The target is a cupin type-2 domain-containing protein from Actinomycetes.

Target sequence: MSPIDLFDRAVHLLPDGTVESGERRMATDGGGWQLAVFHVDSDADVHAEHWEMHPASDEAVCCLRGSLRLYLRPDIAGAPETTVHLTAGTAFLVPRRRWHRFELDEPSDIMSIGLRGGTRQEPV

Starting nanobody binder, numbered sequentially along the chain: QVQLVESGGGLVQAGGSLRLSCAASGRPLSLFSMAWFRQAPGKEREFVAAVSPSGRTNYADSVKGRFTISRDNAKNTVFLQMNSLKPEDTAVYYCAARFLPSRSFSVGEFDYWGQGTQVTVSS

Predicted structure:
């Protein structure tokens, strides 16, 4: 059994407890959770100009290296925006259906765990 | 939904050049990593070149130094400049787009595909 290069492959966590390596995808057909690691160099790589929302699950967003900011869009007009700073070794749990976006402080390595089915994006 | 339409394919003599275009519609191209793949008869679809949203490029070893990928986000278009063409470059060329960043360029990581354009290089 060989180690998986997380920058090359995703880990799929299936409902029956099976864990397997696979390709990264925006949607998974089997309802399985996807653990994926991304190397990102600039705001463009994290789609900083768009809000993103995942309706199917909460999402764990982890910073493995570097530094970035996560913004949660307020649900109520006029409410303050939430800003979360993520540095190496920290994670934030984004509730499902919460619109969020990212900006980088520096090139970073990010891990995401969630269900990406039905994901939507809107311009900032 | 993203729609991708390739153009610019054709018949060319060995040593010649072609420029392929991929026009995107539905979503801004700036959101995506864009790539070209190709498939010769009886072979698997293979990676040719990619360009990230930040502009970082990657090339298959077989085309390095001969092919150049570029993007024009204002025109929502990706290009593949193919120079010093060889008969082994003969294939259907596909434009593809993916949202998630990756070091891998496997076919299954790309969310949207064009219909392909034929490139034929004669000796």

Nothing here is measured in a lab: every structure and outcome is a computed prediction.

## Variant 1: positions 53 and 54

In the binder's CDR2, P53 rests against target A44 and S54 hydrogen-bonds to target D45. Do P53->A and S54->F together tighten or loosen the modelled complex?

Prediction: They loosen it. No reliable pose emerges. Phenylalanine cannot supply serine's side-chain hydrogen bond, but either replacement could be responsible.

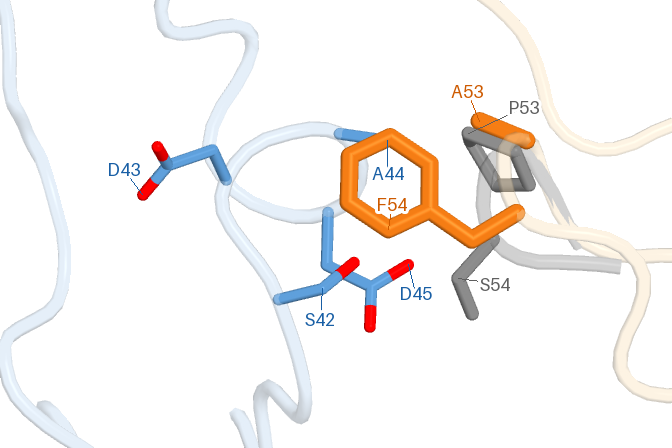
P53->A and S54->F overlaid on the earlier pose near A44 and D45, with old side chains gray, new ones orange and target residues blue. Dashes in these pictures mark polar contacts in a single prediction; only those that persist from model to model count as bonds in the text.

## Variant 2: position 99

F99, in CDR3, packs against target M26, H47 and Q121, and its backbone hydrogen-bonds to H47. Can F99->D out-bind the best design so far in the model?

Prediction: No, it falls short. The binder's placement becomes uncertain. In this setting, a small charged side chain may not make up for the ring's packing.

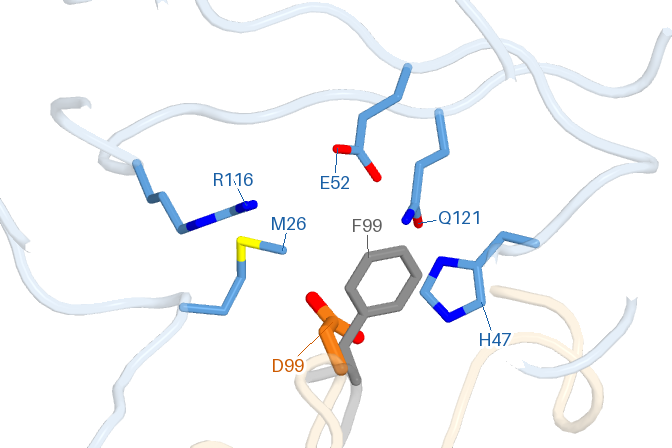
F99->D with target M26, H47 and Q121.

## Variant 3: positions 108 and 109

In CDR3, the G108 backbone hydrogen-bonds to target E23 and R25, while E109 touches E23 and bonds to the R24 backbone. Is the computed effect of G108->Y with E109->R on affinity positive, negative or null?

Prediction: Negative. The model finds no dependable pose. Tyrosine might crowd the close backbone approach, or arginine might repel target R24 and R25.

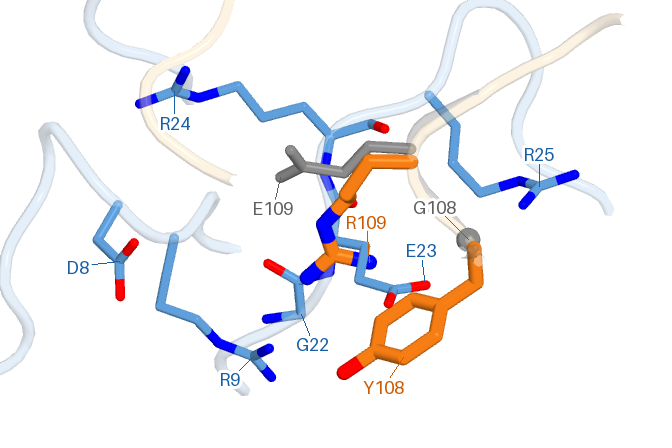
G108->Y and E109->R overlaid on the earlier pose near target E23, R24 and R25.

## Variant 4: positions 31 and 104

L31, in CDR1, packs against target H47 and H50, with a backbone hydrogen bond to H47. S104, in CDR3, touches target D8. True or false: L31->T with S104->N would favor binding in the model?

Prediction: False; they would disfavor it. The pose is unresolved. Threonine may cover the histidines less well, though its effect cannot be separated from asparagine's.

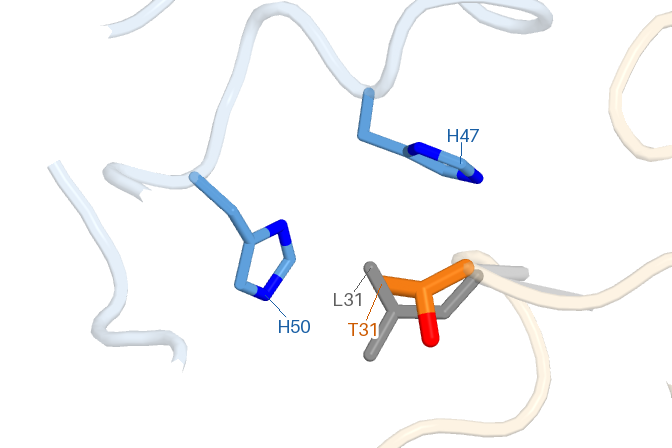
L31->T with target H47 and H50.

## Variant 5: position 106

S106, in CDR3, touches and hydrogen-bonds to target E23. Is S106->R expected to increase affinity?

Prediction: Yes, an increase is expected. R106 forms salt bridges with target D8 and E23, bonds to the D8 backbone, and packs against R9 and E23. Bridging two acids probably outweighs the like charge of R9 and the hydrogen bonds lost at binder S54 and R103. R106 is carried forward.

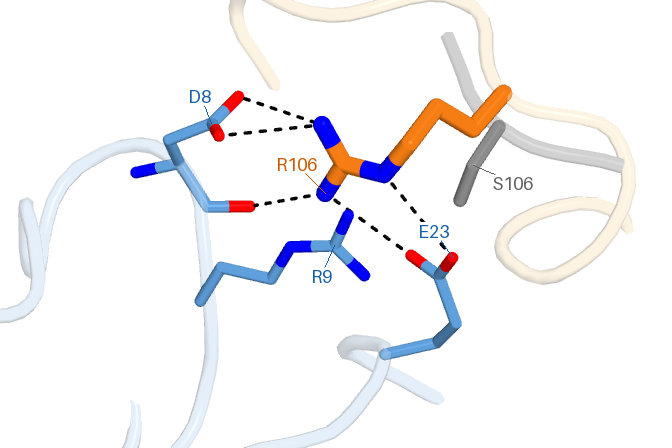
S106->R with target D8, R9 and E23.

## Variant 6: position 111

D111, in CDR3, touches target M26 and hydrogen-bonds to its backbone. How would you characterise the modelled effect of D111->W on binding?

Prediction: Unfavorable; binding suffers. W111 still touches M26 but loses the hydrogen bond. Binder R103 regains a backbone bond to target F7, yet the S102 bond to target R24 and the R106 bridge to target E23 disappear, suggesting that the bulky ring disturbs the loop.

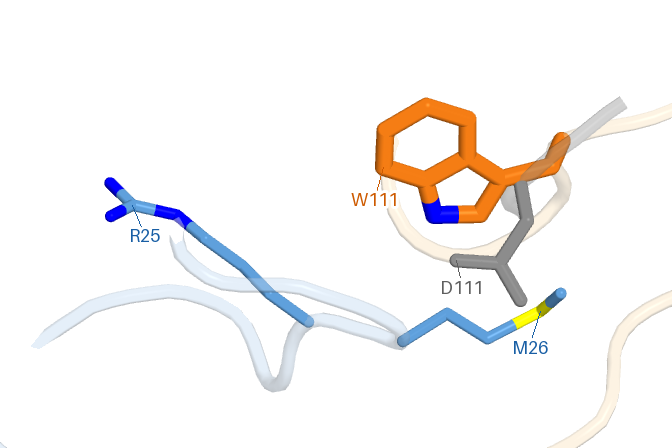
D111->W with target R25 and M26.

## Variant 7: position 31

Binder L31 still lies against target H47 and H50. Does L31->Q tighten or loosen the modelled complex?

Prediction: It loosens it. No convincing pose is found. A polar amide is probably a poor substitute for leucine's hydrophobic contact with the rings.

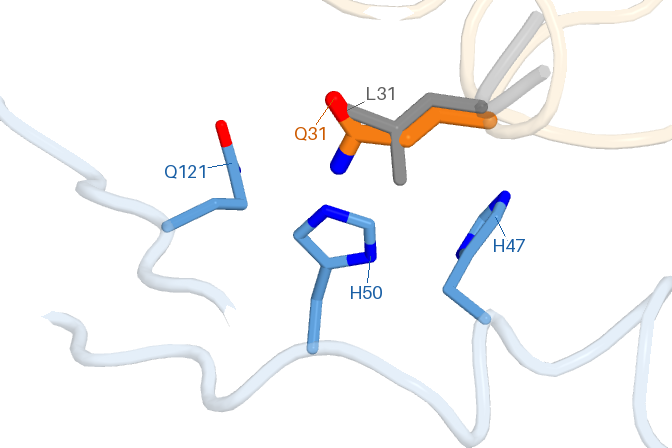
L31->Q with target H47, H50 and Q121.

## Variant 8: position 31

Can L31->R, at the same contact with target H47 and H50, out-bind the best design so far in the model?

Prediction: No, it falls far short. The pose is again uncertain. Together with the threonine and glutamine variants, this suggests a site that prefers a nonpolar side chain, with a long, charged one especially unwelcome.

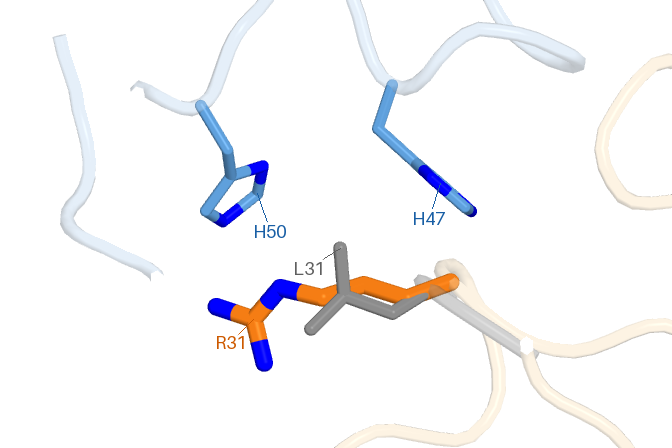
L31->R with target H47 and H50.

## Variant 9: positions 106 and 112

In CDR3, R106 bridges target D8 and E23, and Y112 touches target M26. Is the computed effect of R106->V with Y112->F on affinity positive, negative or null?

Prediction: Negative. The binder has no trustworthy placement. Valine cannot form salt bridges, a plausible cause, although removing the tyrosine hydroxyl may also matter.

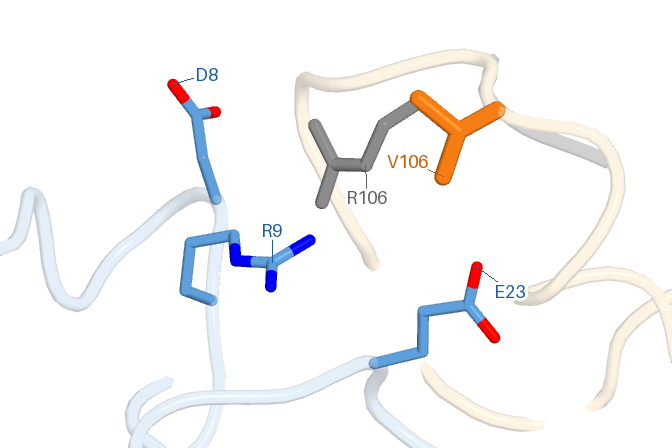
R106->V with target D8, R9 and E23.

## Variant 10: position 102

S102, in CDR3, hydrogen-bonds to target R24. True or false: S102->P would favor binding in the model?

Prediction: False; it would strongly disfavor it. No clear pose results. Proline removes the hydroxyl and, directly after binder P101, may force an unsuitable shape on the loop.

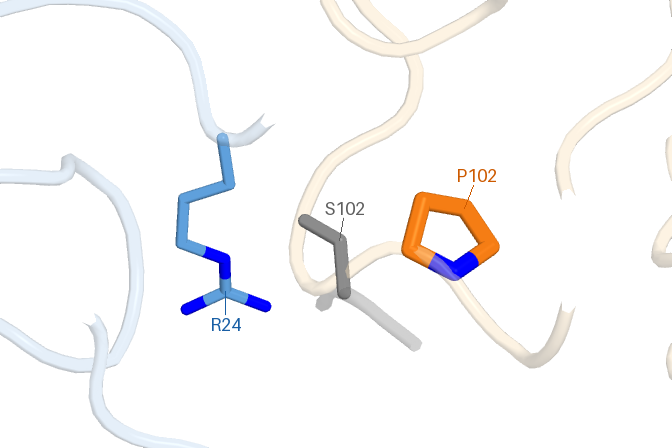
S102->P overlaid on the earlier pose near target R24.

## Variant 11: position 102

S102->A replaces the same hydrogen-bonding partner of target R24. Is it expected to increase affinity?

Prediction: No; a decrease is expected, though smaller than with proline. A102 only grazes R24, and binder R106 loses its bonds to target E23 and the D8 backbone. The hydroxyl seems to help position this stretch of loop.

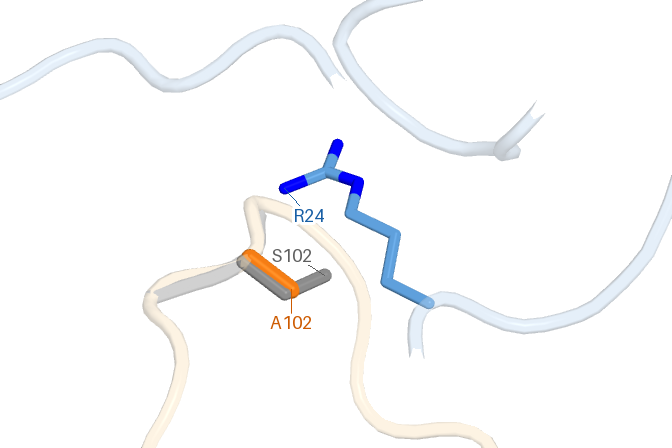
S102->A with target R24.

## Variant 12: position 103

R103, in CDR3, lies against target F7. How would you characterise the modelled effect of R103->K on binding?

Prediction: Neutral; binding is essentially unaltered. K103 also packs against F7, and binder S54 recovers its bond to target D45. Either long, basic side chain appears to serve. R103 stays.

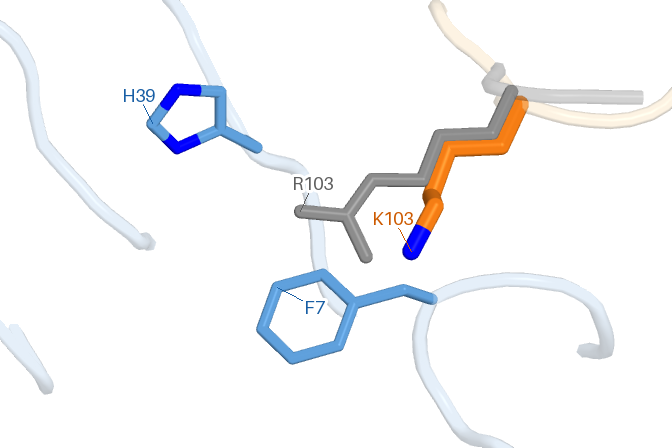
R103->K with target F7 and H39.

## Variant 13: positions 32 and 53

F32, in CDR1, has no consistent target contact, and P53, in CDR2, touches target A44. Do F32->Y and P53->N together tighten or loosen the modelled complex?

Prediction: They tighten it. Y32 makes no lasting contact either, N53 still touches A44, and binder L31 loses its packing on target H47. The contacts do not explain the gain. Both replacements are carried forward.

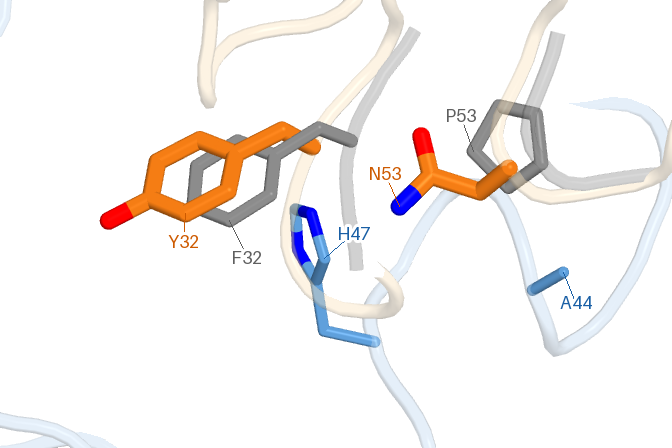
P53->N and F32->Y with target A44 and H47.

## Variant 14: positions 99 and 109

In CDR3, F99 now packs against target M26, H47, E52 and Q121. E109 forms a salt bridge with target R24 but sits against the like-charged E23. Can F99->D with E109->N out-bind the best design so far in the model?

Prediction: Yes, it can. D99 packs only against M26, while N109 touches E23 without repulsion and gives up the salt bridge. Binder N53, S54 and S102 gain hydrogen bonds to target H47, D45 and the D8 backbone, respectively, while S102 lets go of R24 and D111 of M26.

Relieving the repulsion may help. However, F99->D alone fared worse in the starting design, and both its partner and the background differ here, so neither replacement can take the credit. Both are carried forward.

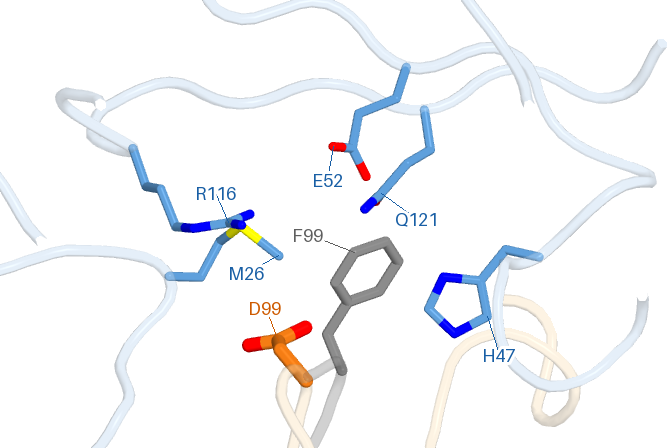
F99->D with target M26, H47, E52 and Q121.

## Variant 15: position 100

L100, in CDR3, packs against target R24, R25, M26, F38 and R116. Is the computed effect of L100->Y on affinity positive, negative or null?

Prediction: Positive. Y100 packs against M26, F38 and H47, hydrogen-bonds to target E52, and bonds through its backbone to R24. Nearby contacts shift, with binder N53 trading its bond to H47 for packing on target D45. Tyrosine probably suits this pocket because its ring meets the nonpolar walls while its hydroxyl reaches an acid. Y100 is carried forward.

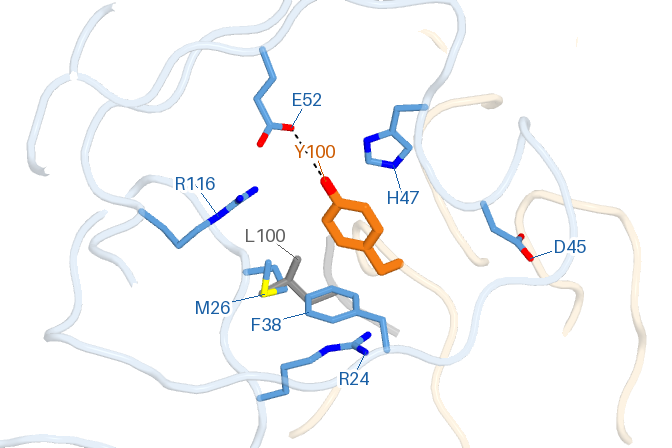
L100->Y with target R24, M26, F38, H47 and E52.

## Variant 16: positions 100 and 111

Binder Y100 fills that pocket and bonds to target E52, while D111 now forms a salt bridge with target R25 and touches A27. True or false: Y100->W with D111->W would favor binding in the model?

Prediction: False; they would disfavor it. W100 adds packing on target V40 and V46 but loses the E52 bond. W111 lies against R24 and R25 and bonds to the R24 backbone, without the salt bridge. Extra bulk seems not to repay the lost polar pairings. Since D111->W already fared worse alone, W100 need not be to blame.

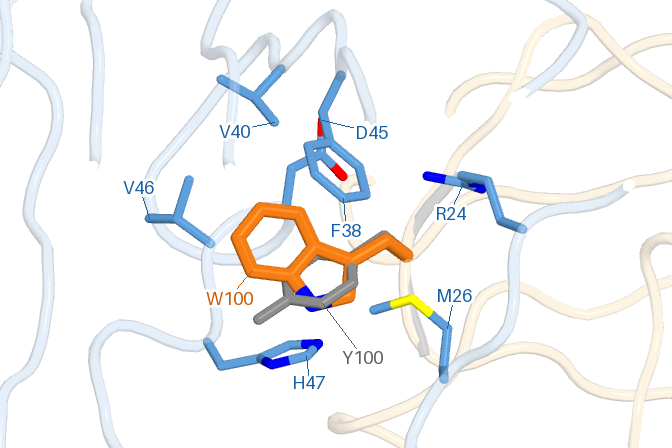
Y100->W with target M26, F38, V40, V46 and H47.

## Variant 17: position 27

R27, in CDR1, hydrogen-bonds to target Q121. Is R27->K expected to increase affinity?

Prediction: No; little or no change is expected. K27 scarcely reaches Q121, suggesting that this bond contributes little. R27 stays.

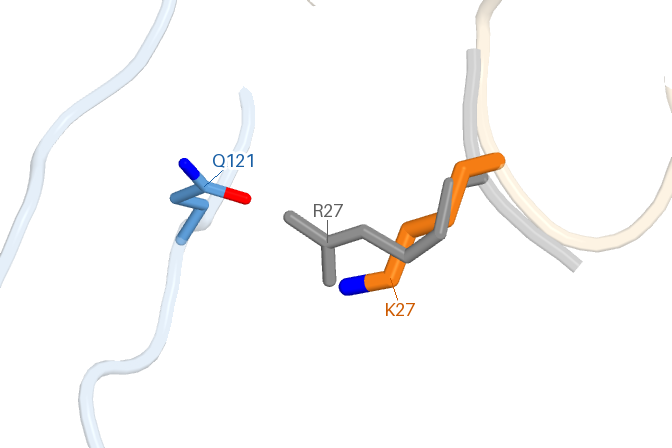
R27->K with target Q121.

## The resulting design

The best design overall is variant 15, carrying F32->Y, P53->N, F99->D, L100->Y, S106->R and E109->N. It is predicted to bind far better than the start, with a confidently modelled interface.

Final sequence: QVQLVESGGGLVQAGGSLRLSCAASGRPLSLYSMAWFRQAPGKEREFVAAVSNSGRTNYADSVKGRFTISRDNAKNTVFLQMNSLKPEDTAVYYCAARDYPSRSFRVGNFDYWGQGTQVTVSS

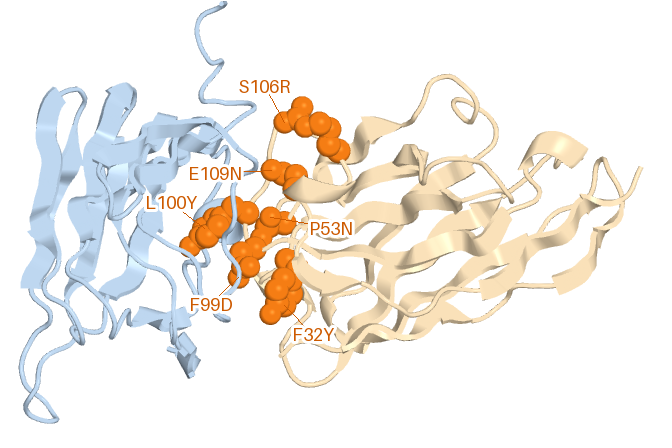
The final complex, with the target pale blue, the binder pale orange and side chains differing from the start as orange spheres.

## What this target wants

The predictions favor an interface carried mainly by CDR3. The clearest preferences are tyrosine at binder position 100, packing on target M26, F38 and H47 while bonding to E52, and arginine at 106, bridging target D8 and E23. They also favor keeping leucine at 31 against target H47 and H50, serine at 102, and aspartate at 111, which ends up paired with target R25.

Y32, N53, D99 and N109 are supported only in pairs, and the cases for small S54 and G108 also rest on paired replacements. Positions 27 and 103 accept arginine or lysine about equally.

The predictions argue against polar residues at 31, especially arginine, against alanine and above all proline at 102, and against tryptophan at 111.